Shaping a minibinder against a VapC toxin

An arginine, long and positively charged, sits on a helix beside a largely hydrophobic patch of the target, a VapC family toxin from a Corynebacterium type II toxin-antitoxin system. The structures and outcomes that follow all come from computation, and none has been checked in the laboratory.

Target: MNSSGAVYVDTSALIPLAVSEVHSAWAKQVLDDKDLVSSVIGKVELARVPKRTEEFGAQILGLAAKLSLVGLNSEVVEFAGAIPGFLKALDAIHLGTWLLLRSREFHCDFVTADRQLARAATTVGATVIHPFGSEL

Starting binder, 92 residues: NKLKEIVESRMENHSEFFEGVELYEDEDGDFYIQIFKNPGFFIDFLIDLFDLDDDFDFDEEILEKVGEVLAILLGDDLKFEPEDGKLKVTEN

Co-folded model of the target and the binder:
């Protein structure tokens, strides 16, 4: 029996579950049997993915429904703003949300298929699950 | 206005995020959201989400997209539709 744990996931790790693409096998493997935590902005991002087919739309809705969502509050904004280096707003909010969880003693790995976000998360001390191997 | 109180209450959960978003009622009792391009996470979030240029203007197309985002963040029992450079708020 695999011990299931919570992981923080950004949207780049979720989309490969609904769209066949280079990271789909990785995403299925690393997210299988996990409790998925994300930011409420992840729900917004998923809602904005083009629904090319009715089946694809249903898959996106199913993914959104599986997420435990953390809201945007002043602490998330403060954490996001303090991350060293350049990071786009969506990535900063995701990592800021993970930093809030850690500050509250919720310890979870950070899962992303975005190389820049994986580097930023590693820099701030996250254990990062990413598809880039030892060449991050 | 009950709509104004509902929106203000829901925005309190995200208060620092919604800097630059103002709520007001016109002389006919219709309720609106005006969004100002103040520096802050909300504008940066919109630029990132919609892949906008830094100097974008809130036109009807962008406001329609923002209205959809606000319904997700603030509740799908609300409707946010472009009108005269603002978002008109009604019950959905």
């Amino acid at each position: 029996m695999n011990s299931s744990g919570a992981v923080y996931v950004d949207t780049s790790a979720l989309i490969p579950l609904a769209v066949s693409e280079v990271h789909s096998a990785w995403a299925k493997q690393v997210l299988d049997d996990k409790d998925l935590v994300s930011s409420v902005i992840g729900k917004v991002e998923l809602a904005r993915v083009p629904k090319r087919t009715e089946e694809f739309g249903a898959q996106i809705l199913g993914l959104a429904a599986k997420l435990s969502l953390v809201g945007l509050n002043s602490e998330v904004v403060e954490f996001a703003g303090a991350i060293p280096g350049f990071l786009k707003a969506l990535d900063a909010i995701h990592l800021g949300t993970w930093l809030l969880l850690r500050s509250r003693e919720f310890h979870c790995d950070f899962v992303t298929a975005d190389r820049q976000l994986a580097r930023a998360a590693t820099t701030v001390g996250a254990t990062v699950i990413h598809p880039f191997g030892s060449e991050l | 206005n009950k709509l104004k109180e509902i929106v203000e209450s829901r925005m309190e959960n995200h208060s620092e995020f919604f800097e630059g978003v103002e709520l007001y009622e016109d002389e006919d009792g219709d309720f609106y959201i005006q969004i100002f391009k103040n520096p802050g996470f909300f504008i940066d979030f919109l630029i990132d989400l919609f892949d906008l240029d830094d100097d974008f203007d809130f036109d009807e197309e962008i406001l329609e997209k923002v209205g959809e985002v606000l319904a997700i963040l603030l509740g799908d029992d609300l409707k946010f539709e472009p009108e005269d450079g603002k978002l008109k708020v009604t019950e959905n």

That arginine is target R48. The binder meets the site with three helices and a loop. Each step mutates the incumbent, the best design so far, and is compared with it.

What does L73M do in the binder's third helix? Prediction: a loss, so L73 stays. Leucine rests against target V40 and V44, whereas the methionine design has no reliable pose. A branched side chain may suit these valines better than a flexible one.

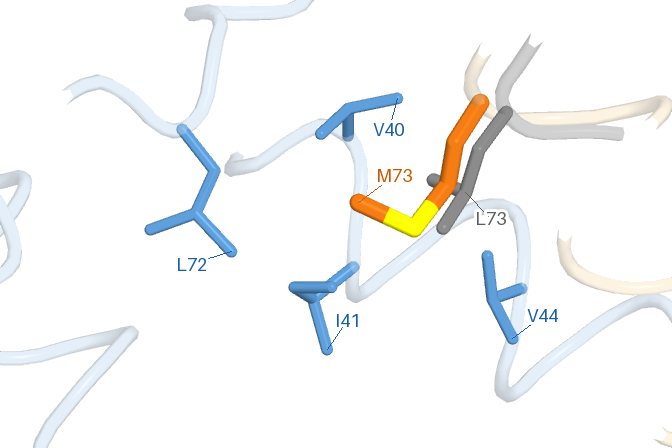
L73M near target V40, V44 and L72, with the old side chain gray, the new one orange and target residues blue. Dashes in these pictures mark polar contacts in a single prediction; a bond that most other predictions lack is treated as absent in the text.

How does F17M fare in the loop after the first helix? Prediction: it is damaging, and F17 remains. Ring and methionine alike lie against target L72, so the contacts do not explain the difference.

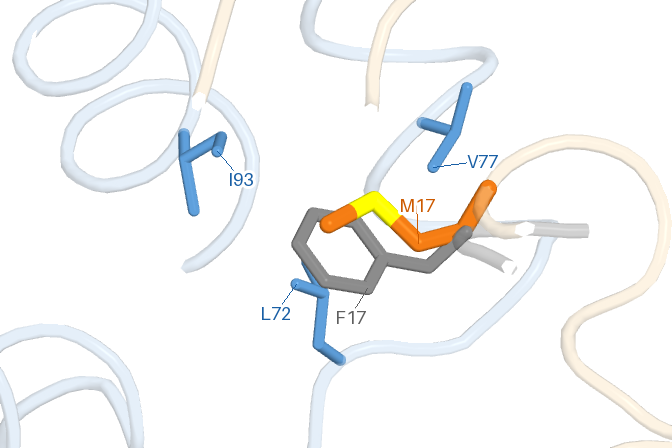
F17M with target L72, V77 and I93.

What follows from D48V in the second helix? Prediction: a large loss, leaving the incumbent in place. The aspartate nestles against target K88 and L90, forms a salt bridge with K88 and hydrogen-bonds to the backbone of A89 and L90. Valine's side chain can form neither kind of bond, which may be why its complex cannot be modelled with confidence.

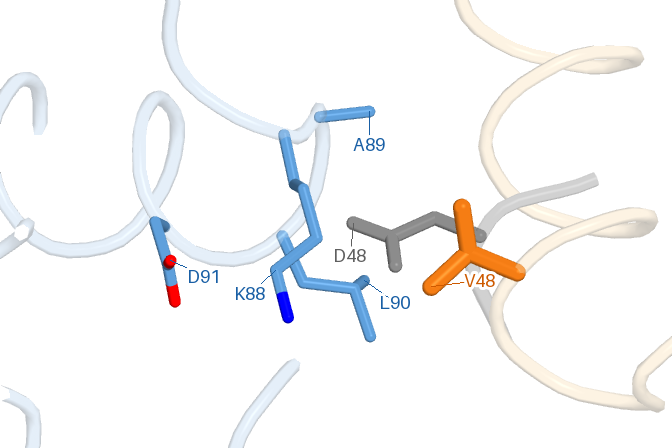
D48V beside target K88, A89, L90 and D91.

What about H14T in the first helix? Prediction: a gain, and T14 is carried forward. Histidine touches target L72; threonine adds target N73, and a backbone-to-backbone hydrogen bond appears between binder N13 and target S74. The smaller residue probably lets the main chains approach.

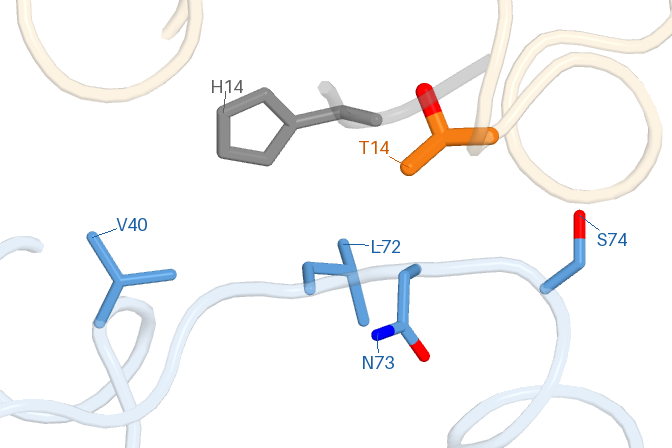
H14T with target V40, L72, N73 and S74.

How does the loop respond to F17L? Prediction: the mutation is very damaging and is dropped. In this incumbent F17 spans target L72 and V77, but leucine reaches only L72. Binder D48 picks up target A89, while the N13 bond to target S74 disappears and binder F41 leaves target A80. With methionine also losing, the broad ring seems to matter here.

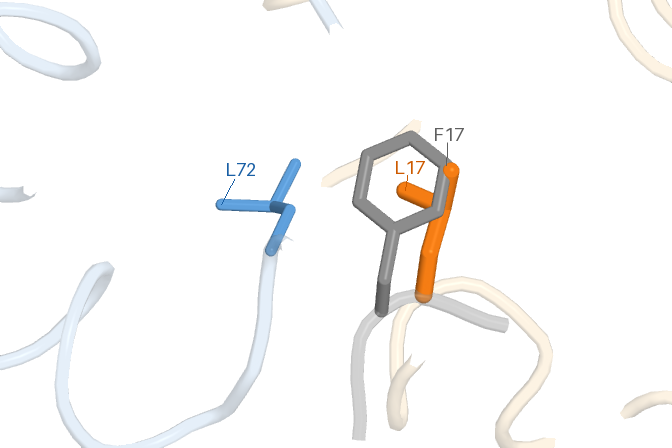
F17L beside target L72, with the old binder laid onto the new pose.

What happens with F41L in the second helix? Prediction: it is advantageous, and L41 joins the incumbent. Leucine gives up target A80 but retains V77, A89 and I93, and binder F45 now reaches target I93 too. Less bulk may allow the helix to settle more snugly on this hydrophobic surface.

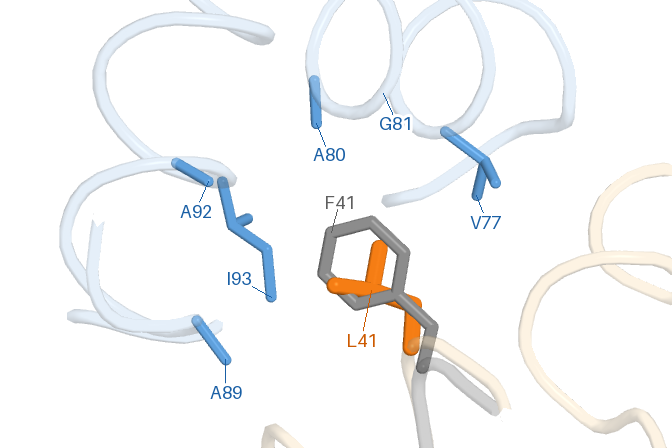
F41L among target V77, A80, A89 and I93.

What is the effect of T14S/F50T? Prediction: a large loss, so neither is kept. S14 trades threonine's packing on target L72 and N73 for a hydrogen bond to the L72 backbone. In the second helix, F50 leans on target R48, which T50 only grazes. Both mutations remove nonpolar surface, and either could be responsible.

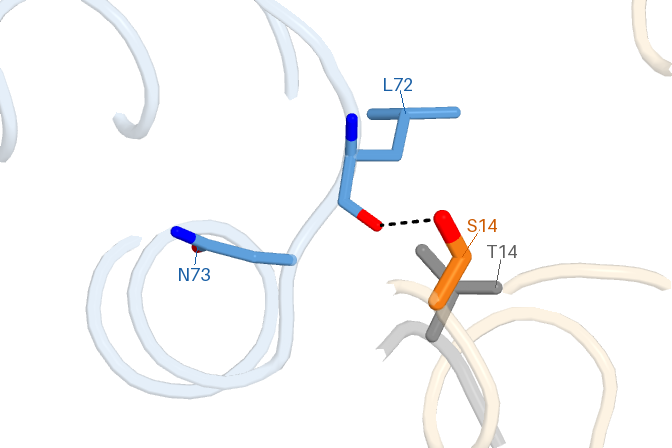
T14S with target L72 and N73.

Where does F45M in the second helix lead? Prediction: to a large loss, and F45 stays. Phenylalanine covers target I41, L90 and I93; methionine misses L90. Binder E68 gains a salt bridge to target R48 and binder I72 meets target A47, but the N13 bond to target S74 and the T14 contact with target L72 vanish. The ring may hold the whole binder in register.

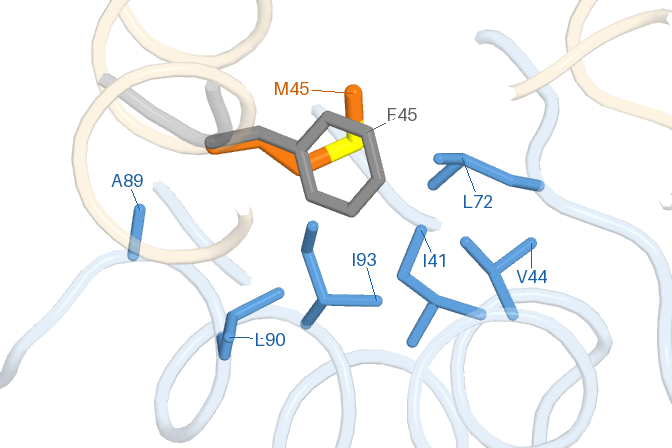
F45M among target I41, L90 and I93.

How does N13D/T14F/E16Q/L41I compare? Prediction: the set is strongly damaging and is discarded. D13 lacks the backbone bond to target S74, and F14 merely brushes target L72. In the loop, Q16 removes a negative charge near target E78 and shifts from target V77 to N73. I41 lets go of target A89, and binder D48 of target K88. No single mutation can be blamed.

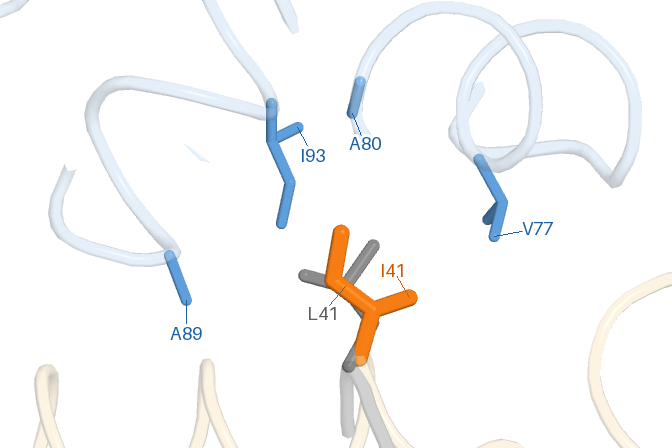
L41I with target V77, A80, A89 and I93.

What does N13T/L73I bring? Prediction: a large loss, with the incumbent unchanged. T13 only skims target S74, without the backbone bond. I73 leaves target V40 and V44 and scarcely reaches target L72. The first and third helices both appear to loosen, and their effects cannot be separated.

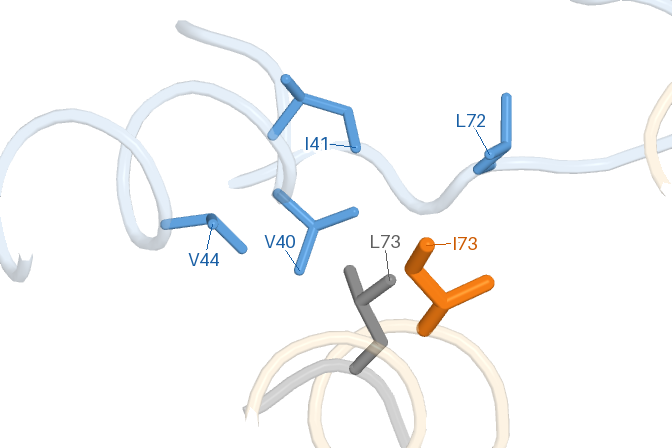
L73I near target V40, V44 and L72.

What comes of N13L/T14S/D44A/D48E? Prediction: together they are very damaging, and none is retained. L13 loses the bond to target S74, and it and S14 hardly touch target L72. In the second helix, A44 gives up a faint contact with target A89. E48 still bonds to the backbone of target A89 and L90, though its packing moves from L90 to A89, and binder F45 slips off target I93. Preserving those bonds is apparently not enough.

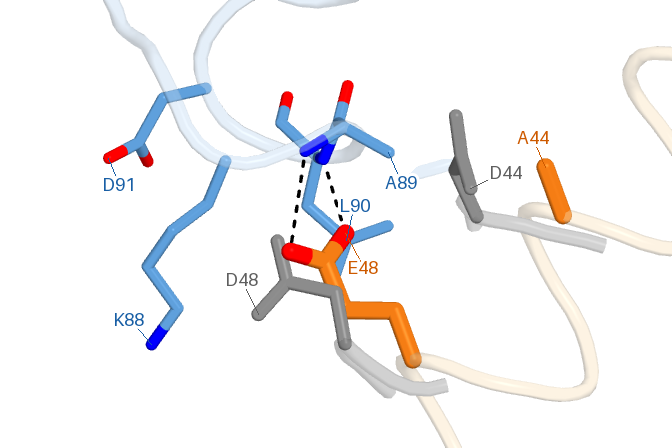
D48E and D44A beside target K88, A89 and L90.

How does F45Q perform? Prediction: a large loss, so F45 remains. With glutamine replacing the ring on target I41, L90 and I93, no dependable pose emerges. A polar amide is probably ill suited to this patch, where even nonpolar methionine falls short.

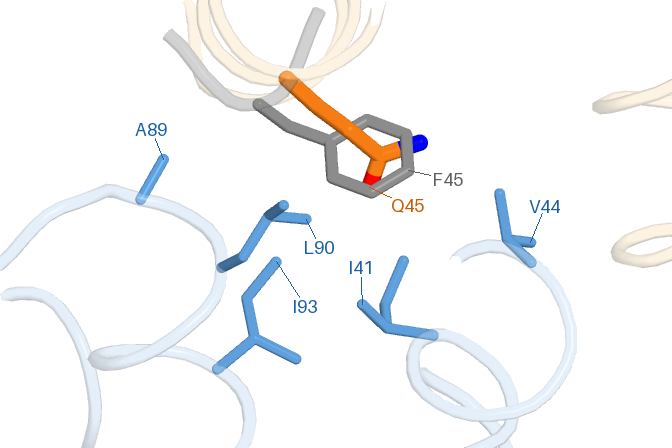
F45Q with target I41, L90 and I93.

What does I72K change in the third helix? Prediction: it is highly damaging and is set aside. Isoleucine lies against target K43 and V44. Lysine touches V44 and A47, and its backbone hydrogen-bonds to K43. Bringing a positive charge near that target lysine, while losing a compact hydrophobic group, plausibly outweighs the new bond.

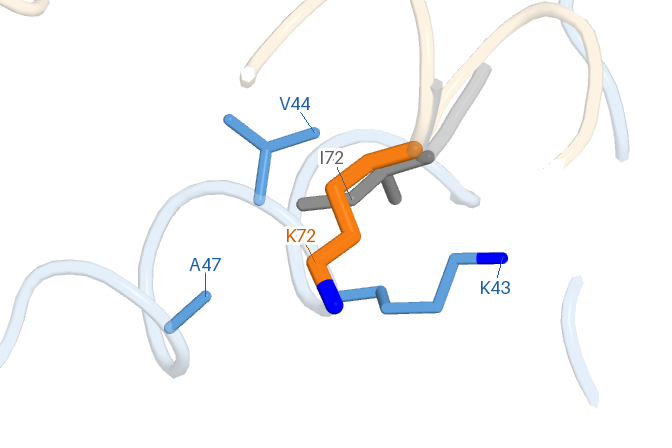
I72K with target K43, V44 and A47.

What results from F50L/K65D? Prediction: a gain, and both enter the incumbent. L50 preserves the packing against target R48. In the third helix, K65 holds a like charge near that arginine, whereas D65 forms a salt bridge with it; binder E68 also pairs with target K51. Turning repulsion into attraction is the likely benefit, although neither mutation is tried alone.

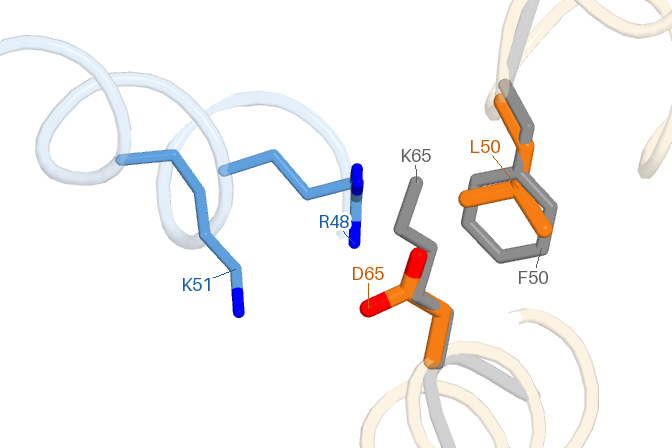
K65D and F50L with target R48 and K51.

How does S15G/E22D/V69A/L73I turn out? Prediction: the combination is advantageous and is carried forward. G15 in the loop just brushes target S74, and strand residue D22, like the glutamate before it, has no lasting contact. In the third helix, A69 nearly withdraws from target V44, while I73 keeps V44 and exchanges target V40 for L72. Binder D65 now also packs against target R48. Binder T14 leaves target L72, L41 leaves target V77, and E16 no longer sits near the like charge of target E78. The credit cannot be divided, but L73I also appears in a losing design, so its value may depend on the accompanying mutations.

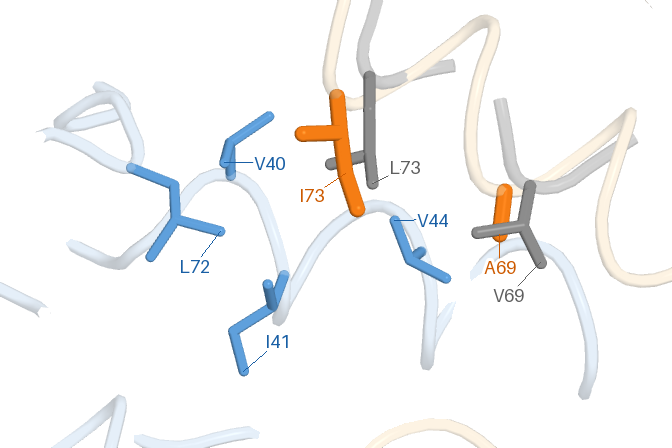
L73I and V69A near target V40, V44 and L72.

What does L49K do in the second helix? Prediction: a large loss, and L49 stays. Leucine fits against target V44, E45 and R48, while the lysine design yields no trustworthy pose. Lysine could in principle pair with E45, but burying a positive charge beside R48 probably costs more.

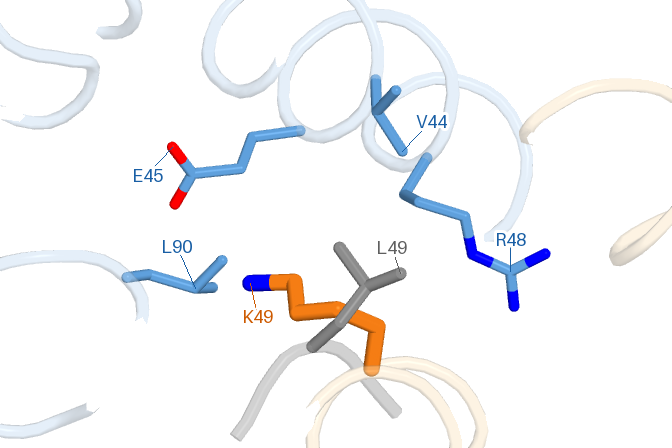
L49K among target V44, E45, R48 and L90.

The best design overall carries H14T/S15G/E22D/F41L/F50L/K65D/V69A/L73I. It is a large predicted gain over the start, with a confidently modelled interface.

Final binder: NKLKEIVESRMENTGEFFEGVDLYEDEDGDFYIQIFKNPGLFIDFLIDLLDLDDDFDFDEEILEDVGEALAIILGDDLKFEPEDGKLKVTEN

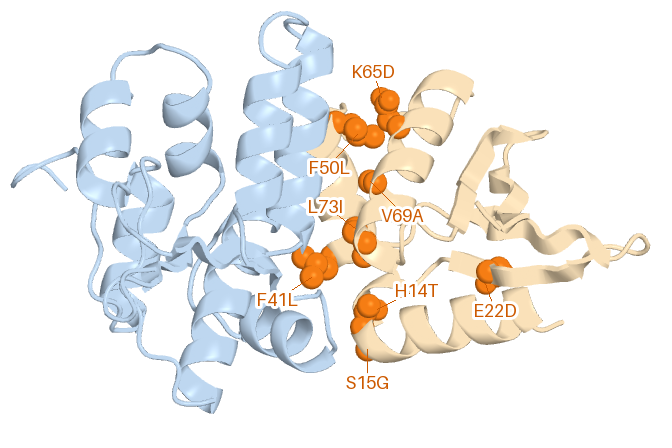
The whole final complex, with the target pale blue, the binder pale orange and side chains that differ from the start as orange spheres.

For this target, the predictions favor a hydrophobic centre with well-placed polar edges. Binder F45 supplies an aromatic ring for target I41 and L90, and F17 another for target L72 and V77. Aliphatic side chains suit the rest: binder L41 on target A89 and I93, L49 and I72 around target V44, and leucine or, in the right setting, isoleucine at binder position 73.

At the edges, they favor binder D48 bonding to the backbone of target A89 and L90, and binder N13 meeting the backbone of target S74, with threonine at binder position 14. The best design answers target R48 and K51 with acidic D65 and E68, while binder L50 provides nonpolar packing against R48. The changes to avoid, on these predictions, are methionine at binder positions 17, 45 or 73, leucine at 17, glutamine at 45, valine at 48, and lysine at 49 or 72.